# Minibinder substitutions against a HicB family antitoxin

A lone tryptophan sits on a helix of the target, a type II toxin-antitoxin system HicB family antitoxin from a Chloroflexota bacterium. That helix, a neighboring strand and nearby loops formed the site for a 94-residue minibinder. All structures and outcomes here were computed, not measured, with effects on binding inferred from how the modelled interfaces scored.

Target: MKRSLDDYLSLRYEFHVIPDPDGLPAYVVLFPDLPGCLTQVERLDEVIPMAEDVRRLWLETAYEQGLEIPLPGSQAAAQLAST

Starting binder: MTILETLVREFEDLRREVPDEKSREALQAIIDILKERSAELRAAGREDPTAEELLELHEEALAIYFRRAGRSASPEPQLSMSVFFLKARARARQ

Modelled complex:
């Protein structure tokens, strides 16, 4: 039995906010457990709404396409081990 | 249709829908890069990029959009790009 889309939407995925290293007024918002789930924002007050929007859209699209959806924490552990 | 040809069509459709000129210019720059990459793959005897190459293209497209569309950029094209590239990556993993 597989999780529903609503089950995935209820999971708590961490995201990272990374300032542009070259000093441009931009932040990268990315979800380490969801490959390709990222966006850029110019201001910090844009981070939370854009993170929620990109997470929801990524999950909906992956679910619709029948792709495997990683669980929270799966990539964060692998990332720490590889750095 | 190849994966990059599908992406070009999707970005062309998106470009026609956005209301502001800077977003259209940014999307055109992305379309041009996708067409150039498609031609490079064909010259190398390949039809489709790998899933990893598509992730890199997605990151490049986002950077182009943010840099060129600027402060007037709406968030919808960034979200649409995520859909386009996720579907493309799904095809590349088949």
């Amino acid at each position: 039995m597989k999780r529903s889309l609503d089950d995935y939407l209820s999971l708590r995925y961490e995201f990272h906010v990374i300032p542009d290293p070259d000093g441009l007024p931009a932040y990268v918002v990315l979800f380490p457990d969801l490959p390709g789930c990222l966006t850029q924002v110019e201001r910090l007050d844009e981070v939370i709404p854009m993170a929620e929007d990109v997470r929801r859209l990524w999950l909906e699209t992956a679910y619709e396409q029948g792709l495997e959806i990683p669980l929270p924490g799966s990539q964060a552990a692998a990332q720490l081990a590889s750095t | 249709m190849t994966i990059l040809e599908t992406l070009v069509r999707e970005f062309e459709d998106l470009r026609r829908e956005v209301p502001d000129e800077k977003s259209r210019e940014a999307l055109q720059a992305i379309i041009d890069i996708l067409k150039e990459r498609s031609a490079e793959l064909r010259a190398a005897g390949r039809e489709d990029p790998t899933a990893e190459e598509l992730l890199e293209l997605h990151e490049e497209a986002l950077a182009i959009y943010f840099r060129r569309a600027g402060r007037s950029a709406s968030p919808e094209p960034q979200l649409s790009m995520s859909v386009f590239f996720l579907k493309a990556r799904a095809r590349a993993r088949q």

At the start, binder helix 3 lay against the target strand from L38 to V41. Helix 4 followed the target helix carrying the tryptophan, W58. Each mutant was made from, and compared with, the running best.

## H58→K/E59→P

H58→K/E59→P was predicted to destabilize the complex severely. In binder helix 3, H58 had grazed target G36 and L38, and E59 had rested against L38. The mutant could not be placed reliably. Proline may have disrupted the helix, though its effect was not separated from the lysine's.

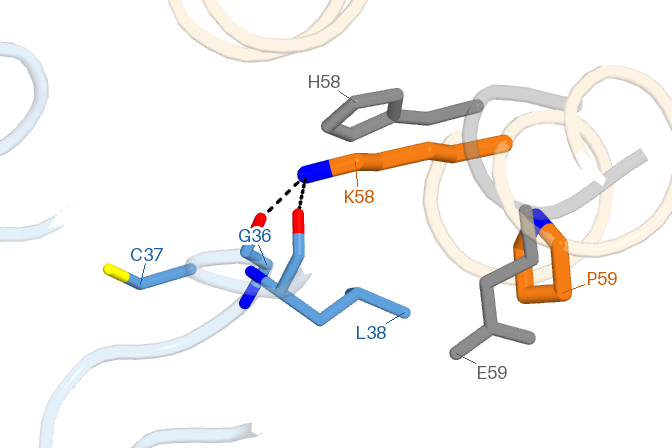
H58→K/E59→P beside target G36, C37 and L38, with old side chains gray, new ones orange and target residues blue. Dashes in these pictures mark polar contacts in a single prediction; the discussion ignores those that don't recur across predictions.

## E59→K

E59→K scored below the running best. Lysine only brushed target L38, where glutamate had lain against it. New contacts from binder H58, L62 and S82 to the target strand evidently did not compensate.

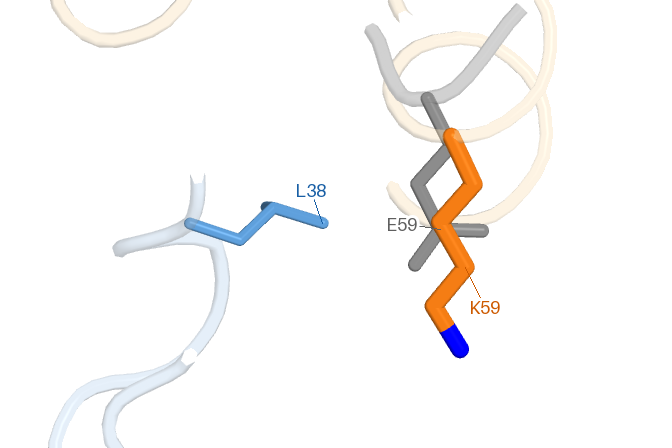
E59→K next to target L38.

## R71→K/V83→E

R71→K/V83→E left the score about level. In the binder loop before helix 4, lysine lost the arginine's salt bridge to target E42. Within helix 4, glutamate only skimmed target L57 and T61, whereas valine had sat against L57. Neither original contact seemed essential, and the starting design stayed in place.

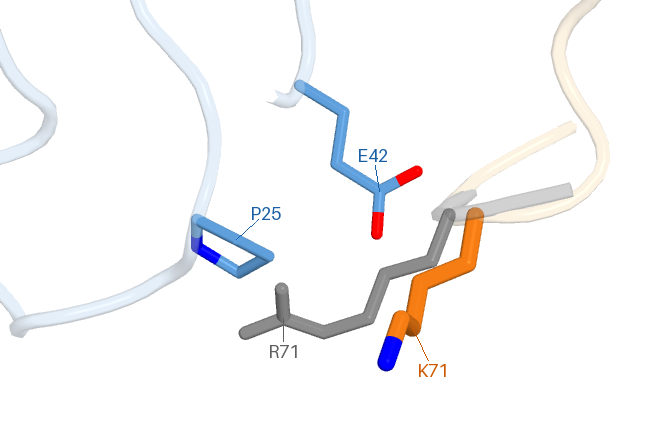
R71→K near target P25 and E42, with the old binder laid onto the new pose.

## E60→R

E60→R made no appreciable predicted difference and was not kept. Neither side chain at this helix 3 position held a contact with the target, which probably explains why reversing the charge mattered so little.

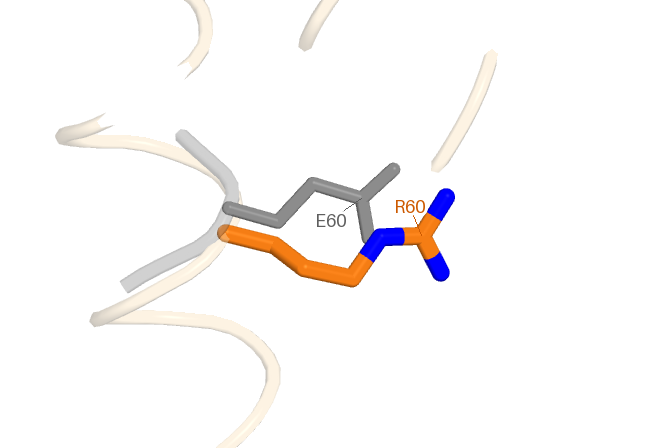
E60→R, with no target residue near enough to draw.

## Q78→M

Q78→M brought a large predicted loss. From binder helix 4, the glutamine had hydrogen-bonded to target T39 and the backbone of Q40. With methionine, no dependable binding arrangement emerged. It is similar in length but lacks the amide, suggesting that polar pairing with the strand helped anchor the binder.

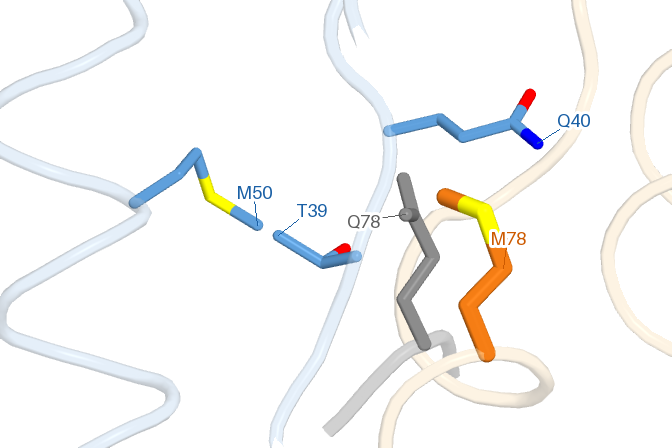
Q78→M among target T39, Q40 and M50.

## E59→M

E59→M was inferior by the score. Methionine lay against target L38 just as glutamate had, so the contacts did not explain the loss. Since lysine had also fallen short, the negative charge may have mattered here.

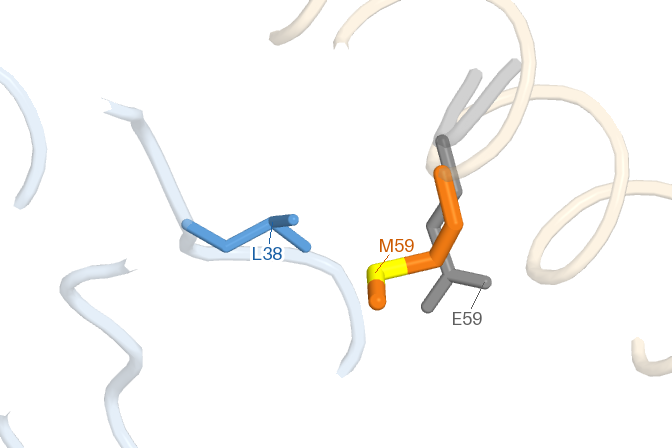
E59→M beside target L38.

## R91→A/R93→Q

R91→A/R93→Q was expected to help, and it became the running best. Neither arginine, near the end of binder helix 4, had engaged the target steadily. A91 remained out of contact, and Q93 just reached target L67. So marginal a contact hardly explained the gain, and neither substitution could be credited separately.

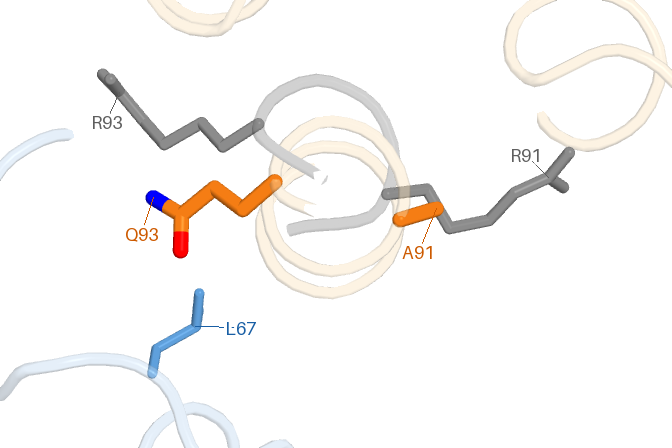
R91→A/R93→Q with target L67.

## L62→Y/Q78→Y

L62→Y/Q78→Y scored far below the running best. In binder helix 3, Y62 kept the leucine's contact with target L38. Y78 leaned on target Q40 and hydrogen-bonded to it, but the glutamine's bonds to T39 and the Q40 backbone were gone. Binder S82 gained a bond to the target G36 backbone. The result fitted a need for glutamine at 78, although the bulk of Y62 may also have contributed.

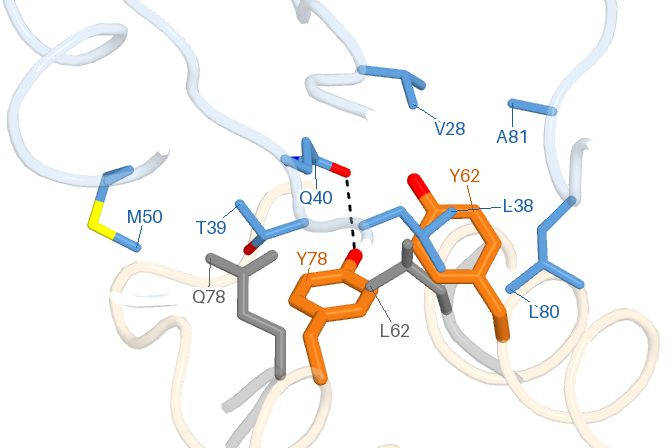
L62→Y/Q78→Y around target L38, T39, Q40 and M50.

## L86→R

L86→R was expected to hurt badly. This helix 4 leucine had nestled against target W58 and T61, and the arginine mutant found no convincing placement. A long, charged side chain was probably a poor match for this largely nonpolar patch.

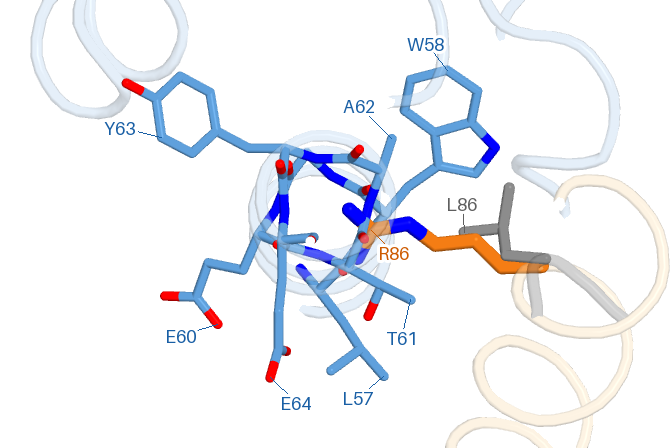
L86→R near target L57, W58 and T61, with the mutant laid onto the earlier design's pose.

## L62→R

L62→R gave a predicted loss. Arginine retained the contact with target L38 and extended to Q40, while binder L86 picked up target L67. However, binder Q78 lost its hydrogen bonds to target T39 and the Q40 backbone. That disturbance may have outweighed the added contacts in this design.

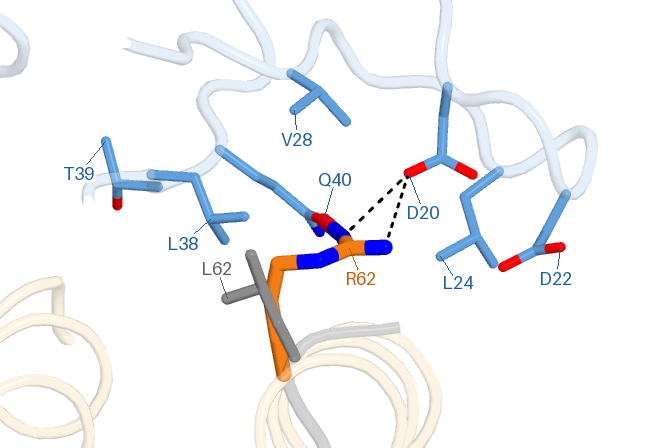
L62→R with target D22, L38, T39 and Q40.

## H58→Q

H58→Q scored about the same as the running best and was not adopted. Where the binder's histidine had made only glancing contact, glutamine settled against target G36 and hydrogen-bonded to its backbone. The backbone of binder R71 also bonded to target E42. These extra bonds brought no evident benefit, perhaps because exposed polar groups pair just as well with water.

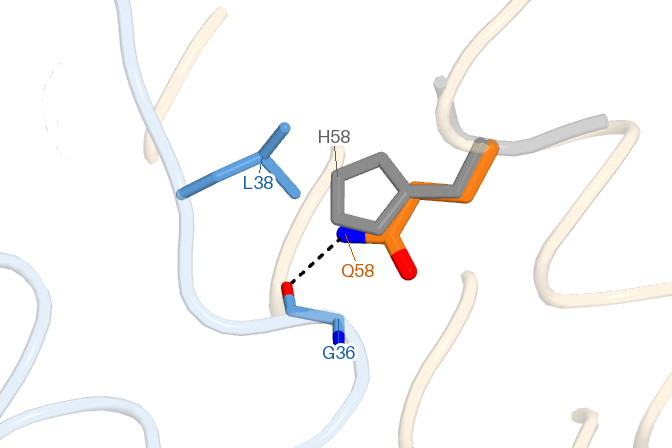
H58→Q beside target G36 and L38.

## H58→F/R71→A

H58→F/R71→A was also neutral by the score and was left behind. Phenylalanine made fuller contact with target G36 and L38 than histidine had. Alanine still touched target E42, as the arginine did. Both binder positions appeared tolerant, unless opposing effects had cancelled.

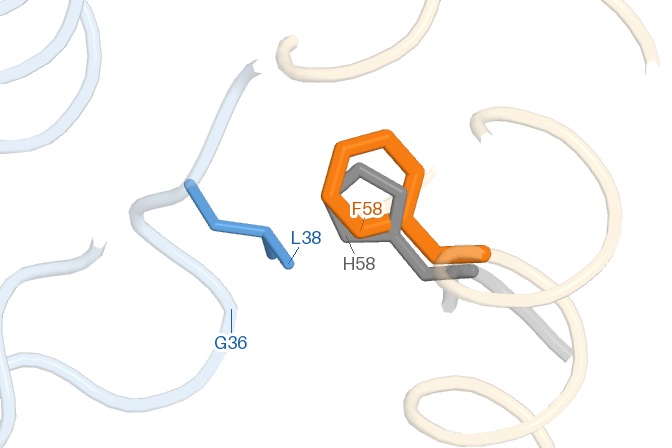
H58→F against target G36 and L38.

## S72→P

S72→P was predicted to stabilize the complex and was carried forward. The serine, in the binder loop before helix 4, had no lasting target contact. Proline only grazed target E42, and binder R71 stopped resting against that residue. The contacts offered little explanation, but proline restricts the backbone and may have held the loop in a suitable shape.

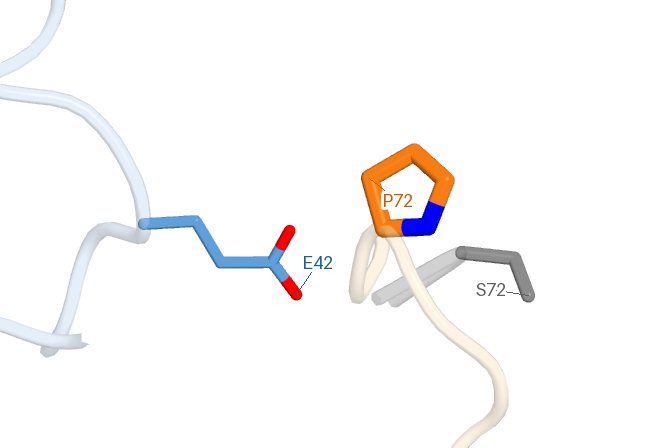
S72→P near target E42.

## S82→M

S82→M scored above the running best and replaced it. From binder helix 4, the small serine had scarcely reached target G36, L38 and V54. Methionine fitted against target C37, V54, L57 and W58. Its flexible, nonpolar chain probably filled a hydrophobic space between strand and helix that serine had left open.

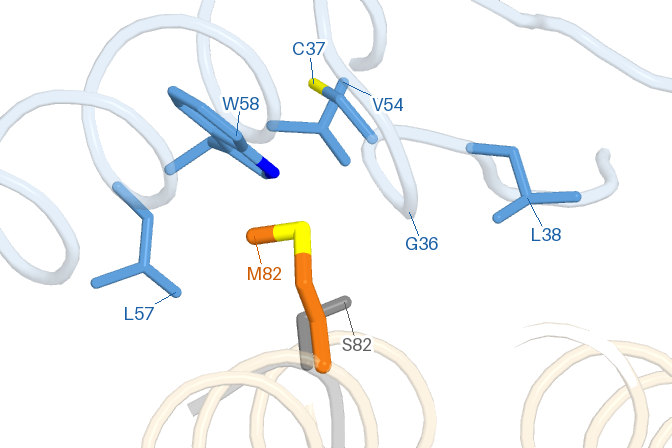
S82→M among target C37, L38, V54, L57 and W58.

## K22→R/L62→R

K22→R/L62→R produced neither a predicted gain nor a loss, and was not retained. Binder position 22, in helix 2, stayed clear of the target. R62 kept the leucine's contact with target L38, and also lay against Q40 and hydrogen-bonded to it. This time binder Q78 showed no loss of bonds, which may explain why arginine was tolerated. Both the background and position 22 differed from the earlier L62→R mutant, so the cause remained uncertain.

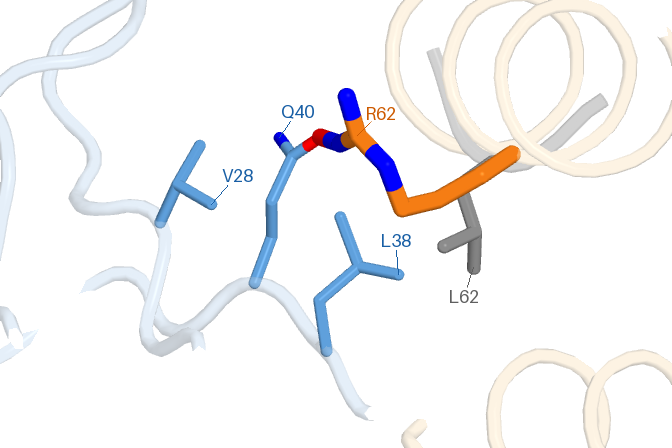
L62→R with target V28, L38 and Q40.

## I30→A

I30→A left the predicted binding essentially unchanged, and the running best stood. Neither isoleucine nor alanine at this helix 2 position engaged the target, so trimming the side chain removed nothing from the interface.

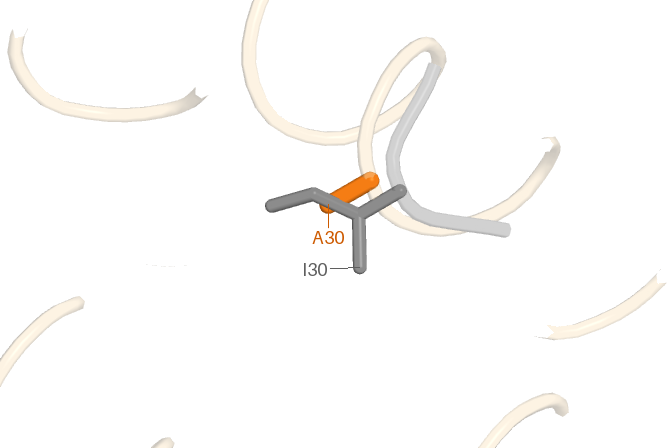
I30→A, with no target residue within drawing range.

## The resulting design

The overall best carried S72→P/S82→M/R91→A/R93→Q. It scored far above the starting design, and its interface was predicted with confidence.

Final binder: MTILETLVREFEDLRREVPDEKSREALQAIIDILKERSAELRAAGREDPTAEELLELHEEALAIYFRRAGRPASPEPQLSMMVFFLKARAAAQQ

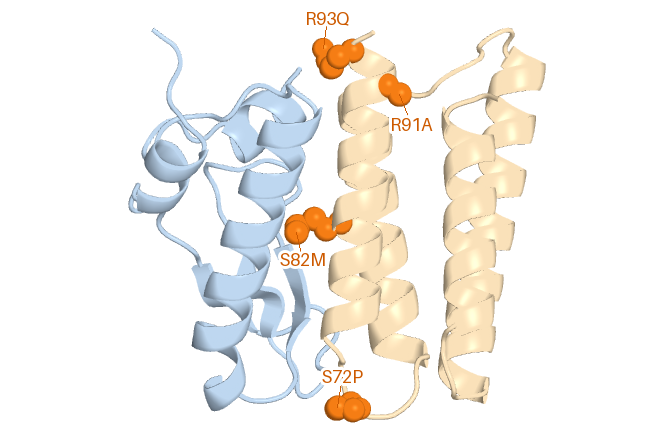
The whole final complex, with the target pale blue, the binder pale orange and side chains that differ from the start as orange spheres.

## What this target wants

The predictions favored nonpolar side chains on binder helix 4, facing the target's tryptophan and its neighbors. Binder M82 reached target C37, V54, L57 and W58, while binder L86 covered W58, T61 and L67. Binder P75, L79 and V83 extended this surface over target M50, V54 and L57. At the target strand, the preferred partner was the amide of binder Q78, bonded to T39 and the Q40 backbone.

On binder helix 3, glutamate at 59 was favored over lysine or methionine, and nothing tried improved on leucine at 62. Both lay against target L38. Binder F66 spanned target A26 and Q40 to E42, but was never varied. Away from the core, the models preferred proline at binder 72 and the pairing of A91 with Q93, while binder positions 58 and 71 accepted varied side chains.

The predictions argued against arginine at binder 86, against replacing or dislodging Q78 and, less certainly, against proline within helix 3. Filling the nonpolar space beside target W58 was expected to help more than adding hydrogen bonds at the rim.